The binder covered a surface of SsrA-binding protein made up of a short, arginine-rich helix, the face of a neighboring beta sheet and the loops around them. It was an antibody Fv, whose heavy and light chains are called HC and LC here, each numbered sequentially rather than by an antibody scheme. All structures and binding effects below came from computation, not from experiment.

Target sequence: MAPVLENRRARHDYEILETYEAGIALKGTEVKSLRAGKVDFTGSFARFEDGELYLENLYIAPYEKGSYANVDPRRKRKLLLHKHELRRLLGKVEQKGLTLVPLKIYFNERGYAKVLLGLARGKKAYEKRREDKKEAVRRALEEL

Starting design: VH: QVQLVQSGAEVKKPGASVKVSCKASGYTFTKYEDHWVRQAPGQGLEWMGEILTFAGATNYNEKFKSRVTMTRDTSTSTVYMELSSLRSEDTAVYYCARYDYVTKRFLWGQGTTVTVSS VL: DIQMTQSPSSLSASVGDRVTITCRASQGIYKDLAWYQQKPGKAPKLLIYSASNLDTGVPSRFSGSGSGTDFTFTISSLQPEDIATYYCQQNYSSRLTFGQGTKLEIK

Backbone model:
């Protein structure tokens, strides 16, 4: 049974306003790595480019036995929604201060890979994380 | 106002199966995590698993993985939990609990008592 | 899985007392913690979400604080109707885990 992969920091880093389910265009080696749970959501987000939606900076580990078929582990990946959903989402995401973040990756009942997207407000959360990181580094230096 | 309404109490014999339903009342098309949690008499709360109602994807507690099946019917806004090969230790109150990504809160059903006895 | 350790397991206090219950997570969970009240024969009732936010209609004598691994639930002035078992619950992971509970009694 394929895992449900969750972006655990998303609940902390963002205020989620709405959610959307999208398909994700994957290579065969990427599907194998996802089914093994080998993903890192750090820094990932979705963005419109030329009327299409892409998931950027998602790390999917190379499949060790997929030599010539492996791809860039952080390549951008097309997200699949109905045209009316894309049009509506584009209108909302153009609002200042909003971003799209992946919340979960999973396989549906038919075996297709899906991404749950959150329409999110998160600038203050990013600033808090940055400050928390600075404090952690400062604290570590003081101890040693 | 959304409420989660669960099916009524069940009495079962060992070896049987039980299927508990949890129906959302009120208006909703928002995507949720729906969880099942049980509580044996005098005991604490034990997570059994979750289902993403919009996709049917499931994630089970290892303890129950071989005996539990969670499903949904999107047309009726209902989720189901089926537990097979029942034992007397499965006597408990079974709760559905729904997580909302926007409010960051759980909404709980009223509970369904399942009694397993000879 | 993330283990939640709740303390104490039981507690007796007088009406008007300040009551404190703690919950410790086995790893950092930020503020992704809820507190529930459960009276005999009833479903758990949400009191506090996101570590410190009161749910709608919850009396102000209830409060929560903490982040990371250490969390505190407080009743500022205990009332007779507060007899219940109290649970913490993390939702940092969708694989939910609960504290073992604290049974609160009135002397």
């Amino acid at each position: 049974m394929a895992p449900v992969l969750e972006n655990r920091r998303a609940r902390h880093d963002y205020e989620i306003l709405e959610t959307y389910e999208a398909g994700i265009a994957l290579k065969g080696t990427e599907v194998k790595s996802l089914r093994a749970g080998k993903v890192d959501f750090t820094g990932s987000f979705a963005r419109f480019e030329d009327g299409e939606l892409y998931l950027e900076n998602l790390y999917i580990a190379p499949y060790e036995k997929g030599s010539y078929a492996n791809v860039d582990p952080r390549r951008k990946r097309k997200l699949l929604l109905h045209k009316h959903e894309l049009r509506r989402l584009l209108g909302k995401v153009e609002q200042k201060g909003l971003t799209l973040v992946p919340l979960k990756i999973y396989f549906n009942e038919r075996g297709y890979a899906k991404v749950l997207l959150g329409l999110a407000r998160g600038k203050k959360a990013y600033e808090k994380r940055r400050e928390d990181k600075k404090e952690a580094v400062r604290r570590a230096l003081e101890e040693l | 106002q959304v409420q989660l309404v669960q099916s009524g109490a069940e009495v079962k014999k060992p070896g049987a199966s039980v299927k508990v339903s949890c129906k959302a009342s009120g208006y909703t098309f928002t995507k949720y995590e729906d969880h099942w949690v049980r509580q044996a008499p005098g005991q604490g709360l034990e997570w059994m698993g979750e289902i993403l109602t919009f996709a049917g994807a499931t994630n089970y507690n290892e303890k129950f993985k071989s005996r539990v099946t969670m499903t949904r019917d999107t047309s009726t806004s209902t989720v189901y939990m089926e537990l097979s090969s029942l034992r007397s230790e499965d006597t408990a109150v079974y709760y559905c609990a729904r997580y909302d990504y926007v409010t960051k809160r759980f909404l709980w059903g009223q509970g369904t008592t399942v009694t397993v006895s000879s | 899985d993330i283990q939640m350790t709740q303390s104490p397991s039981s507690l007796s206090a007088s009406v008007g007392d300040r009551v404190t219950i703690t919950c410790r997570a086995s790893q950092g969970i930020y503020k992704d913690l809820a507190w529930y009240q459960q009276k005999p024969g009833k479903a758990p009732k949400l009191l506090i979400y996101s570590a410190s936010n009161l749910d709608t209609g919850v009396p102000s004598r209830f409060s929560g604080s903490g982040s990371g691994t250490d969390f505190t639930f407080t009743i500022s002035s205990l009332q007779p109707e507060d007899i219940a078992t109290y649970y913490c619950q993390q939702n940092y992971s969708s694989r939910l885990t609960f504290g073992q509970g604290t049974k609160l009694e009135i002397k």

At the start, HC Glu33 formed salt bridges with target Arg11 and Lys104, and HC CDR2 lay against target Tyr106 on the sheet. The LC loops met the helix and target Glu6.

The first candidate combined HC Tyr101Gln/Lys104Met with LC Ser93Leu. HC Tyr101 had rested against target Thr19, Lys104 and Leu116, HC Lys104 had hydrogen-bonded to the backbone of target Arg11 and Tyr14, and LC Ser93 had bonded to target Glu6. With these edits applied, predicted binding was greatly reduced. No reliable pose emerged, though methionine's inability to replace the lysine's hydrogen bonds may have contributed. The starting design remained the running best.

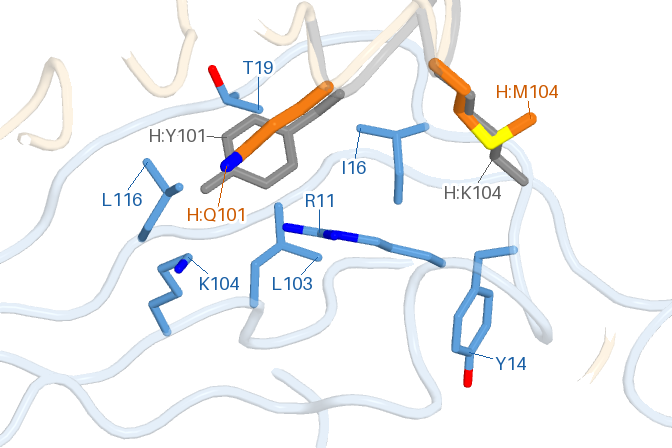
HC Tyr101Gln/Lys104Met overlaid on the earlier pose, with old side chains gray, new ones orange and target residues, including Arg11, Tyr14 and Thr19, blue. The close-ups each come from a single predicted structure, whose polar contacts are dashed; the discussion ignores those that don't recur across predictions.

Next came HC Thr53Ala/Tyr101His/Phe106Tyr. Of the old residues, only HC Tyr101 had steadily touched the target, on the sheet. The sequence containing these edits was predicted to bind more tightly and became the running best. HC His101 lay against target Thr19, Leu103 and Leu116, HC Tyr106 grazed target Arg11, and HC Ala53 made no lasting contact. LC Ser93 also gained contact with target Arg8. The smaller ring or the added hydroxyl may have helped, but no edit could be credited alone.

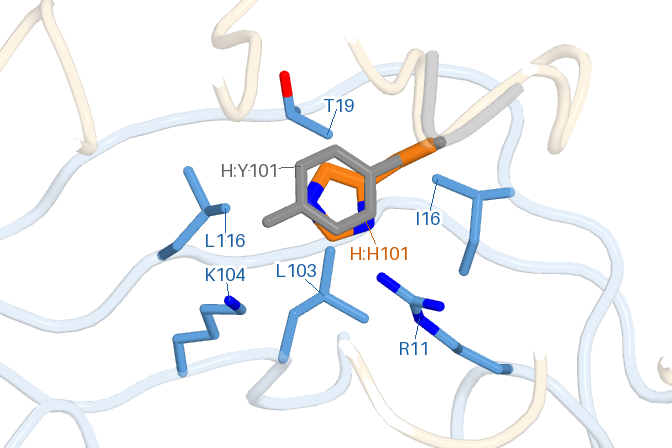
HC Tyr101His with target Thr19, Leu103, Lys104 and Leu116.

HC Thr30Gly removed a CDR1 side chain that had only brushed target Thr19. Modelled binding under this edit was improved, and it was carried forward. The glycine had no steady contact, while HC Leu52 gained one with target Val4 and HC His101 lost its own with target Thr19. These shifts did not clearly explain the gain, although glycine's backbone freedom may have let the loop settle.

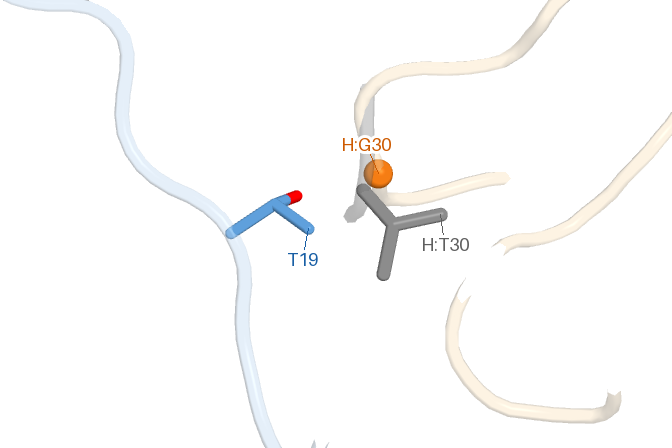
HC Thr30Gly beside target Thr19.

HC Ala55Met was paired with LC Tyr30Asn. The alanine had sat against target Tyr106 and shared a backbone hydrogen bond with target Glu109, and the tyrosine had leaned on target His12. Following these edits, the binder was expected to bind far less tightly than the running best. It could not be placed with confidence. Crowding in HC CDR2 and the loss of a ring beside the helix were both plausible causes.

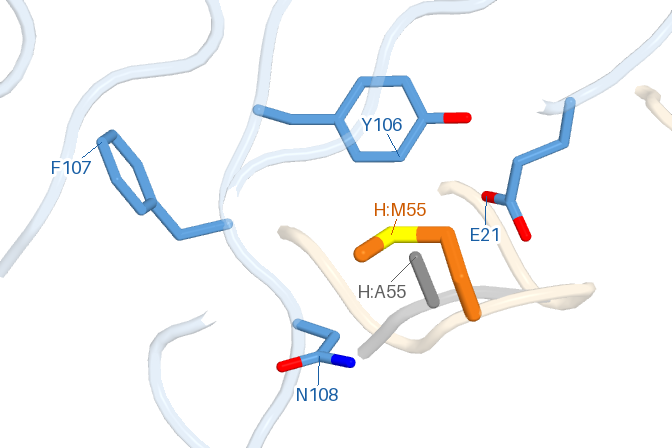
HC Ala55Met with target Glu21, Tyr106, Phe107 and Asn108.

HC Tyr106Glu replaced the CDR3 ring that lightly touched target Arg11. With this edit applied, computed binding was sharply reduced, and no dependable pose was found. A glutamate near an arginine might have promised a salt bridge, but the ring perhaps supported the loop or the pairing of HC with LC, a role a charged side chain would fill poorly.

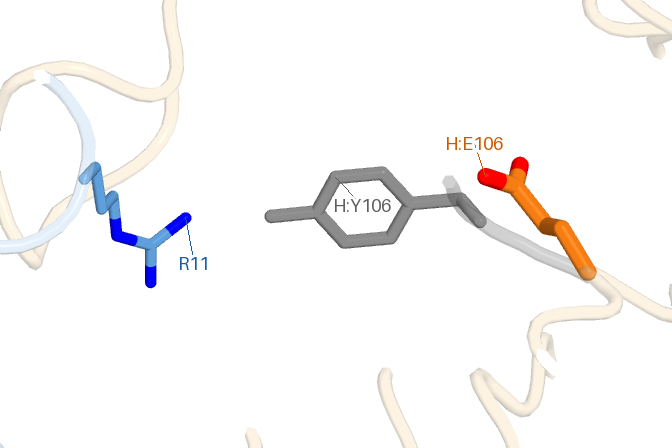
HC Tyr106Glu overlaid on the earlier pose, beside target Arg11.

Another candidate carried HC Lys31Arg/Phe54Val/Asn59Tyr. The lysine had touched target Thr19 and Leu116, the phenylalanine had covered target Glu21, Tyr106 and Leu116, and the asparagine had met target Val4. This sequence was predicted to bind more loosely. It adopted a different pose, with HC Arg31 on target Gly37, HC Val54 on target Lys38 and Tyr59, and HC Tyr59 against target Arg9 and hydrogen-bonded to target Thr42. Losing the broad phenyl ring may have released the binder from its original site.

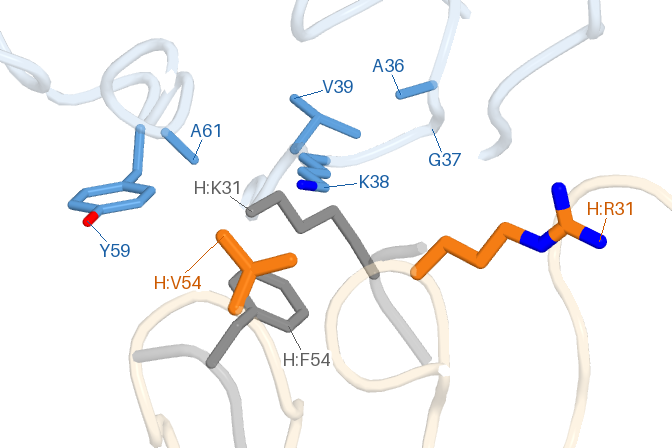
HC Lys31Arg/Phe54Val with target Gly37, Lys38 and Tyr59, the old binder overlaid on the new pose.

HC Val102Ala shortened a CDR3 side chain that had nestled against target Ile16. Predicted binding under this edit was impaired, so the valine stayed. Alanine only skimmed target Ile16 and Leu17. HC His101 picked up contacts with target Ile16 and Thr19, while LC Ser93 lost its hydrogen bond to target Glu6. Valine's branched side chain probably filled this hydrophobic patch better than a lone methyl group.

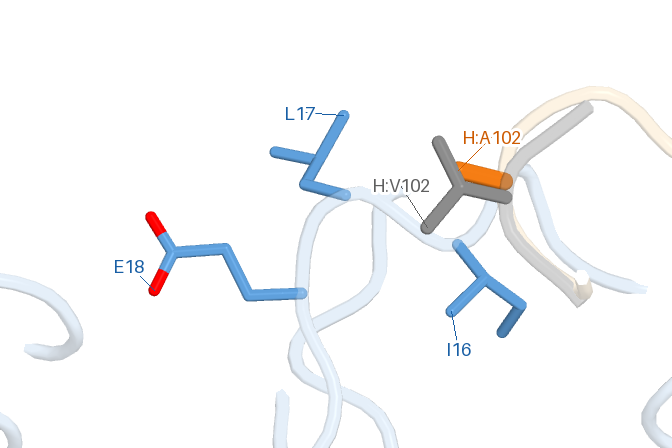
HC Val102Ala with target Ile16, Leu17 and Glu18.

HC Gly56Asp/Ala57Val came with LC Tyr30Leu. The glycine had lain just within reach of target Glu109, the alanine against target Tyr106 and the tyrosine against target His12. Following these edits, the binder was expected to bind much less tightly. HC Val57 still met target Tyr106, and LC Leu30 touched target Arg9 and His12, but HC Asp56 put a negative charge beside target Glu109. The salt bridges from HC Arg72 to target Glu109 and from HC Glu33 to target Arg11 disappeared, as did the contact of HC Leu52 with target Val4. Charge repulsion was a likely contributor.

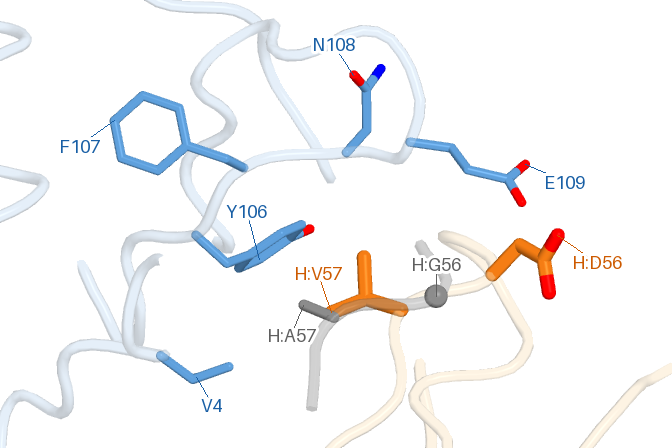
HC Gly56Asp/Ala57Val with target Val4, Tyr106 and Glu109.

HC Ala57Leu/Lys104Tyr was then tried with LC Asn91Tyr. The alanine had touched target Tyr106. The lysine had bonded to the backbone of target Arg11 and Tyr14, though close to the like-charged target Lys123, and the asparagine's backbone had bonded to target Arg11. With these edits applied, predicted binding fell steeply. No trustworthy pose showed why, but the bulkier side chains may not have fitted, and HC Lys104 had again been given up.

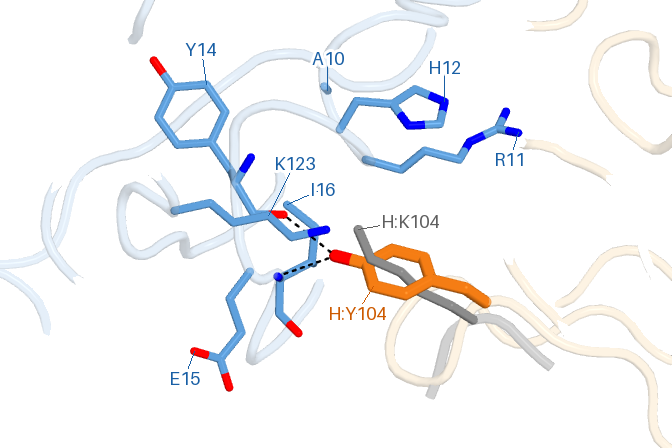
HC Lys104Tyr with target Arg11, Tyr14 and Lys123.

HC Phe54Val returned alongside LC Arg95Tyr. The phenylalanine had spanned target Glu21, Tyr106 and Leu116, whereas the arginine had scarcely reached target Glu6. The sequence containing this pair was predicted to bind far more loosely, and its placement was uncertain. Both candidates with HC Val54 had lost ground, suggesting that the sheet favored a ring there, though neither tested that edit alone.

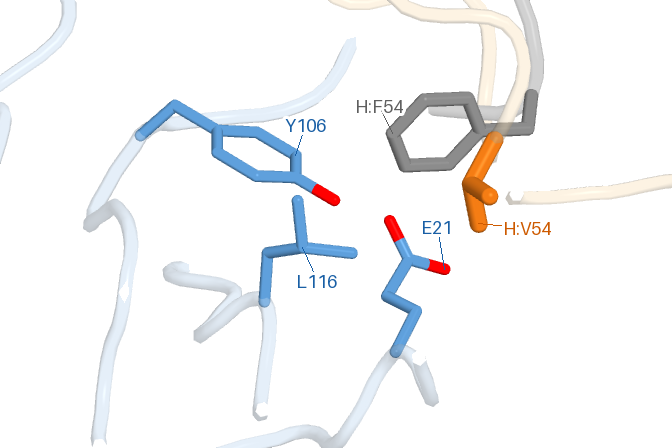
HC Phe54Val with target Glu21, Tyr106 and Leu116.

LC Lys31Ser/Asn91Gln changed a CDR1 lysine with no steady target contact and the CDR3 asparagine whose backbone bonded to target Arg11. Computed binding under these edits was improved, and this candidate became the running best. LC Ser31 made no stable contact, LC Gln91 only brushed target Arg11, and LC Ser93 lost its hydrogen bond to target Glu6. These contacts did not account for the gain. Removing a positive charge near an arginine-rich helix was one possible benefit.

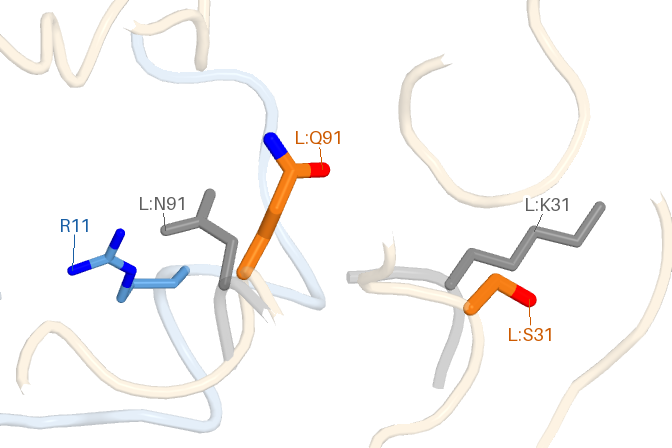
LC Lys31Ser/Asn91Gln with target Arg11.

HC Ala55Lys was combined with LC Ser94Gly. The alanine had held its contacts with target Tyr106 and the backbone of Glu109, and the serine had bonded to target Glu6 through both backbone and side chain. Following these edits, the binder was expected to bind much less tightly, and no convincing pose was obtained. Glycine removed a bonding hydroxyl, and lysine, like methionine earlier, may have been too long for HC position 55.

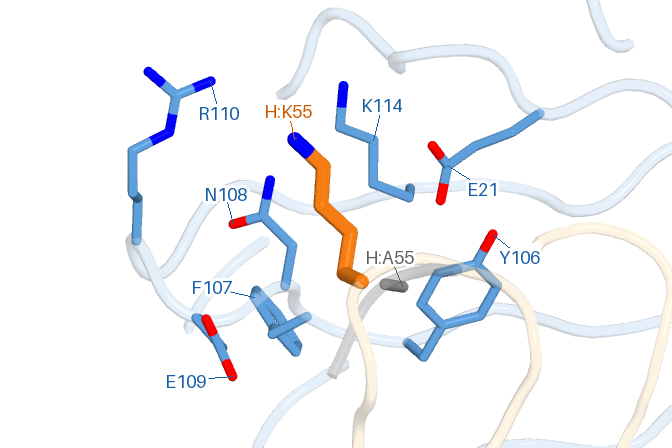
HC Ala55Lys overlaid on the earlier pose, with target Glu21, Tyr106 and Glu109.

HC Glu33Gln was joined by LC Ser93Gln. The glutamate had formed salt bridges with target Arg11 and Lys104, and the serine by now lay against target Arg8 and hydrogen-bonded to it. With these edits applied, modelled binding was greatly reduced. HC Gln33 offered only a hydrogen bond to target Lys104, and LC Gln93 touched target Arg8 without bonding. The backbone bond to target Glu109 and packing against target Met1 and Arg9 were also lost. Neutralizing an acid that served two basic residues was probably costly.

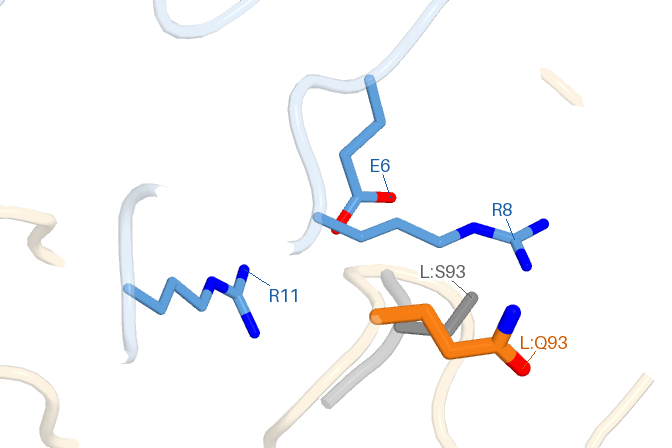
LC Ser93Gln with target Glu6, Arg8 and Arg11.

HC Tyr106Glu reappeared with LC Asp32Gln. In the running best, the tyrosine hydrogen-bonded to target Arg11 and the aspartate made glancing contact with target His12. The sequence containing these edits was predicted to bind far more loosely. HC Glu106 had no steady target contact, LC Gln32 met target Arg8, and HC Glu50 came close to the like-charged target Glu6. Contacts with target Met1, Ile16 and Glu109 were lost. The glutamate's failure to pair with the arginine again suggested that the ring mattered.

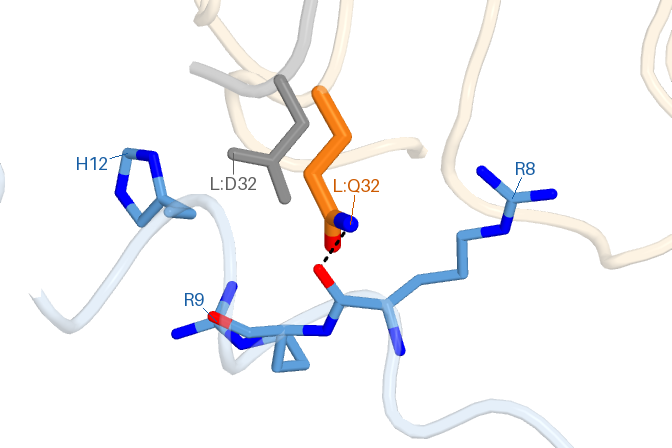
LC Asp32Gln with target Arg8, Arg9 and His12, the old binder overlaid on the new pose.

The best design overall carried HC Thr30Gly/Thr53Ala/Tyr101His/Phe106Tyr and LC Lys31Ser/Asn91Gln. It was predicted to bind far better than the start, with a confidently modelled interface.

Final design: VH: QVQLVQSGAEVKKPGASVKVSCKASGYTFGKYEDHWVRQAPGQGLEWMGEILAFAGATNYNEKFKSRVTMTRDTSTSTVYMELSSLRSEDTAVYYCARYDHVTKRYLWGQGTTVTVSS VL: DIQMTQSPSSLSASVGDRVTITCRASQGIYSDLAWYQQKPGKAPKLLIYSASNLDTGVPSRFSGSGSGTDFTFTISSLQPEDIATYYCQQQYSSRLTFGQGTKLEIK

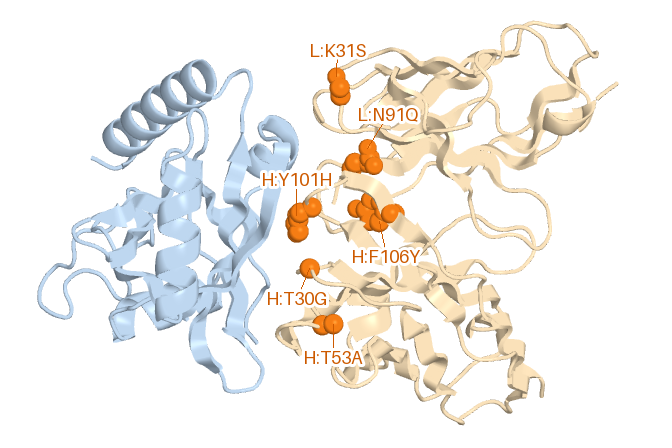
The whole final complex, with the target pale blue, the binder pale orange and side chains that differ from the start as orange spheres.

Against this target, the predictions favored an acid at HC position 33 facing target Arg11 and Lys104, a lysine at HC 104 bonding to the target backbone, and an aromatic residue at HC 106. On the sheet, they favored phenylalanine at HC 54, small residues at HC 55 to 57, and valine over alanine at HC 102. LC Tyr30, Ser93 and Ser94 supplied a ring and small hydrogen-bonding groups for the helix and target Glu6. Only the preferences at HC 102, HC 106 and HC 30, where glycine beat threonine, rested on isolated edits. The predicted gains came from conservative or peripheral changes, and the things to avoid were bulk or negative charge near target Glu109, trimmed hydrophobic contacts and loss of the central salt bridges.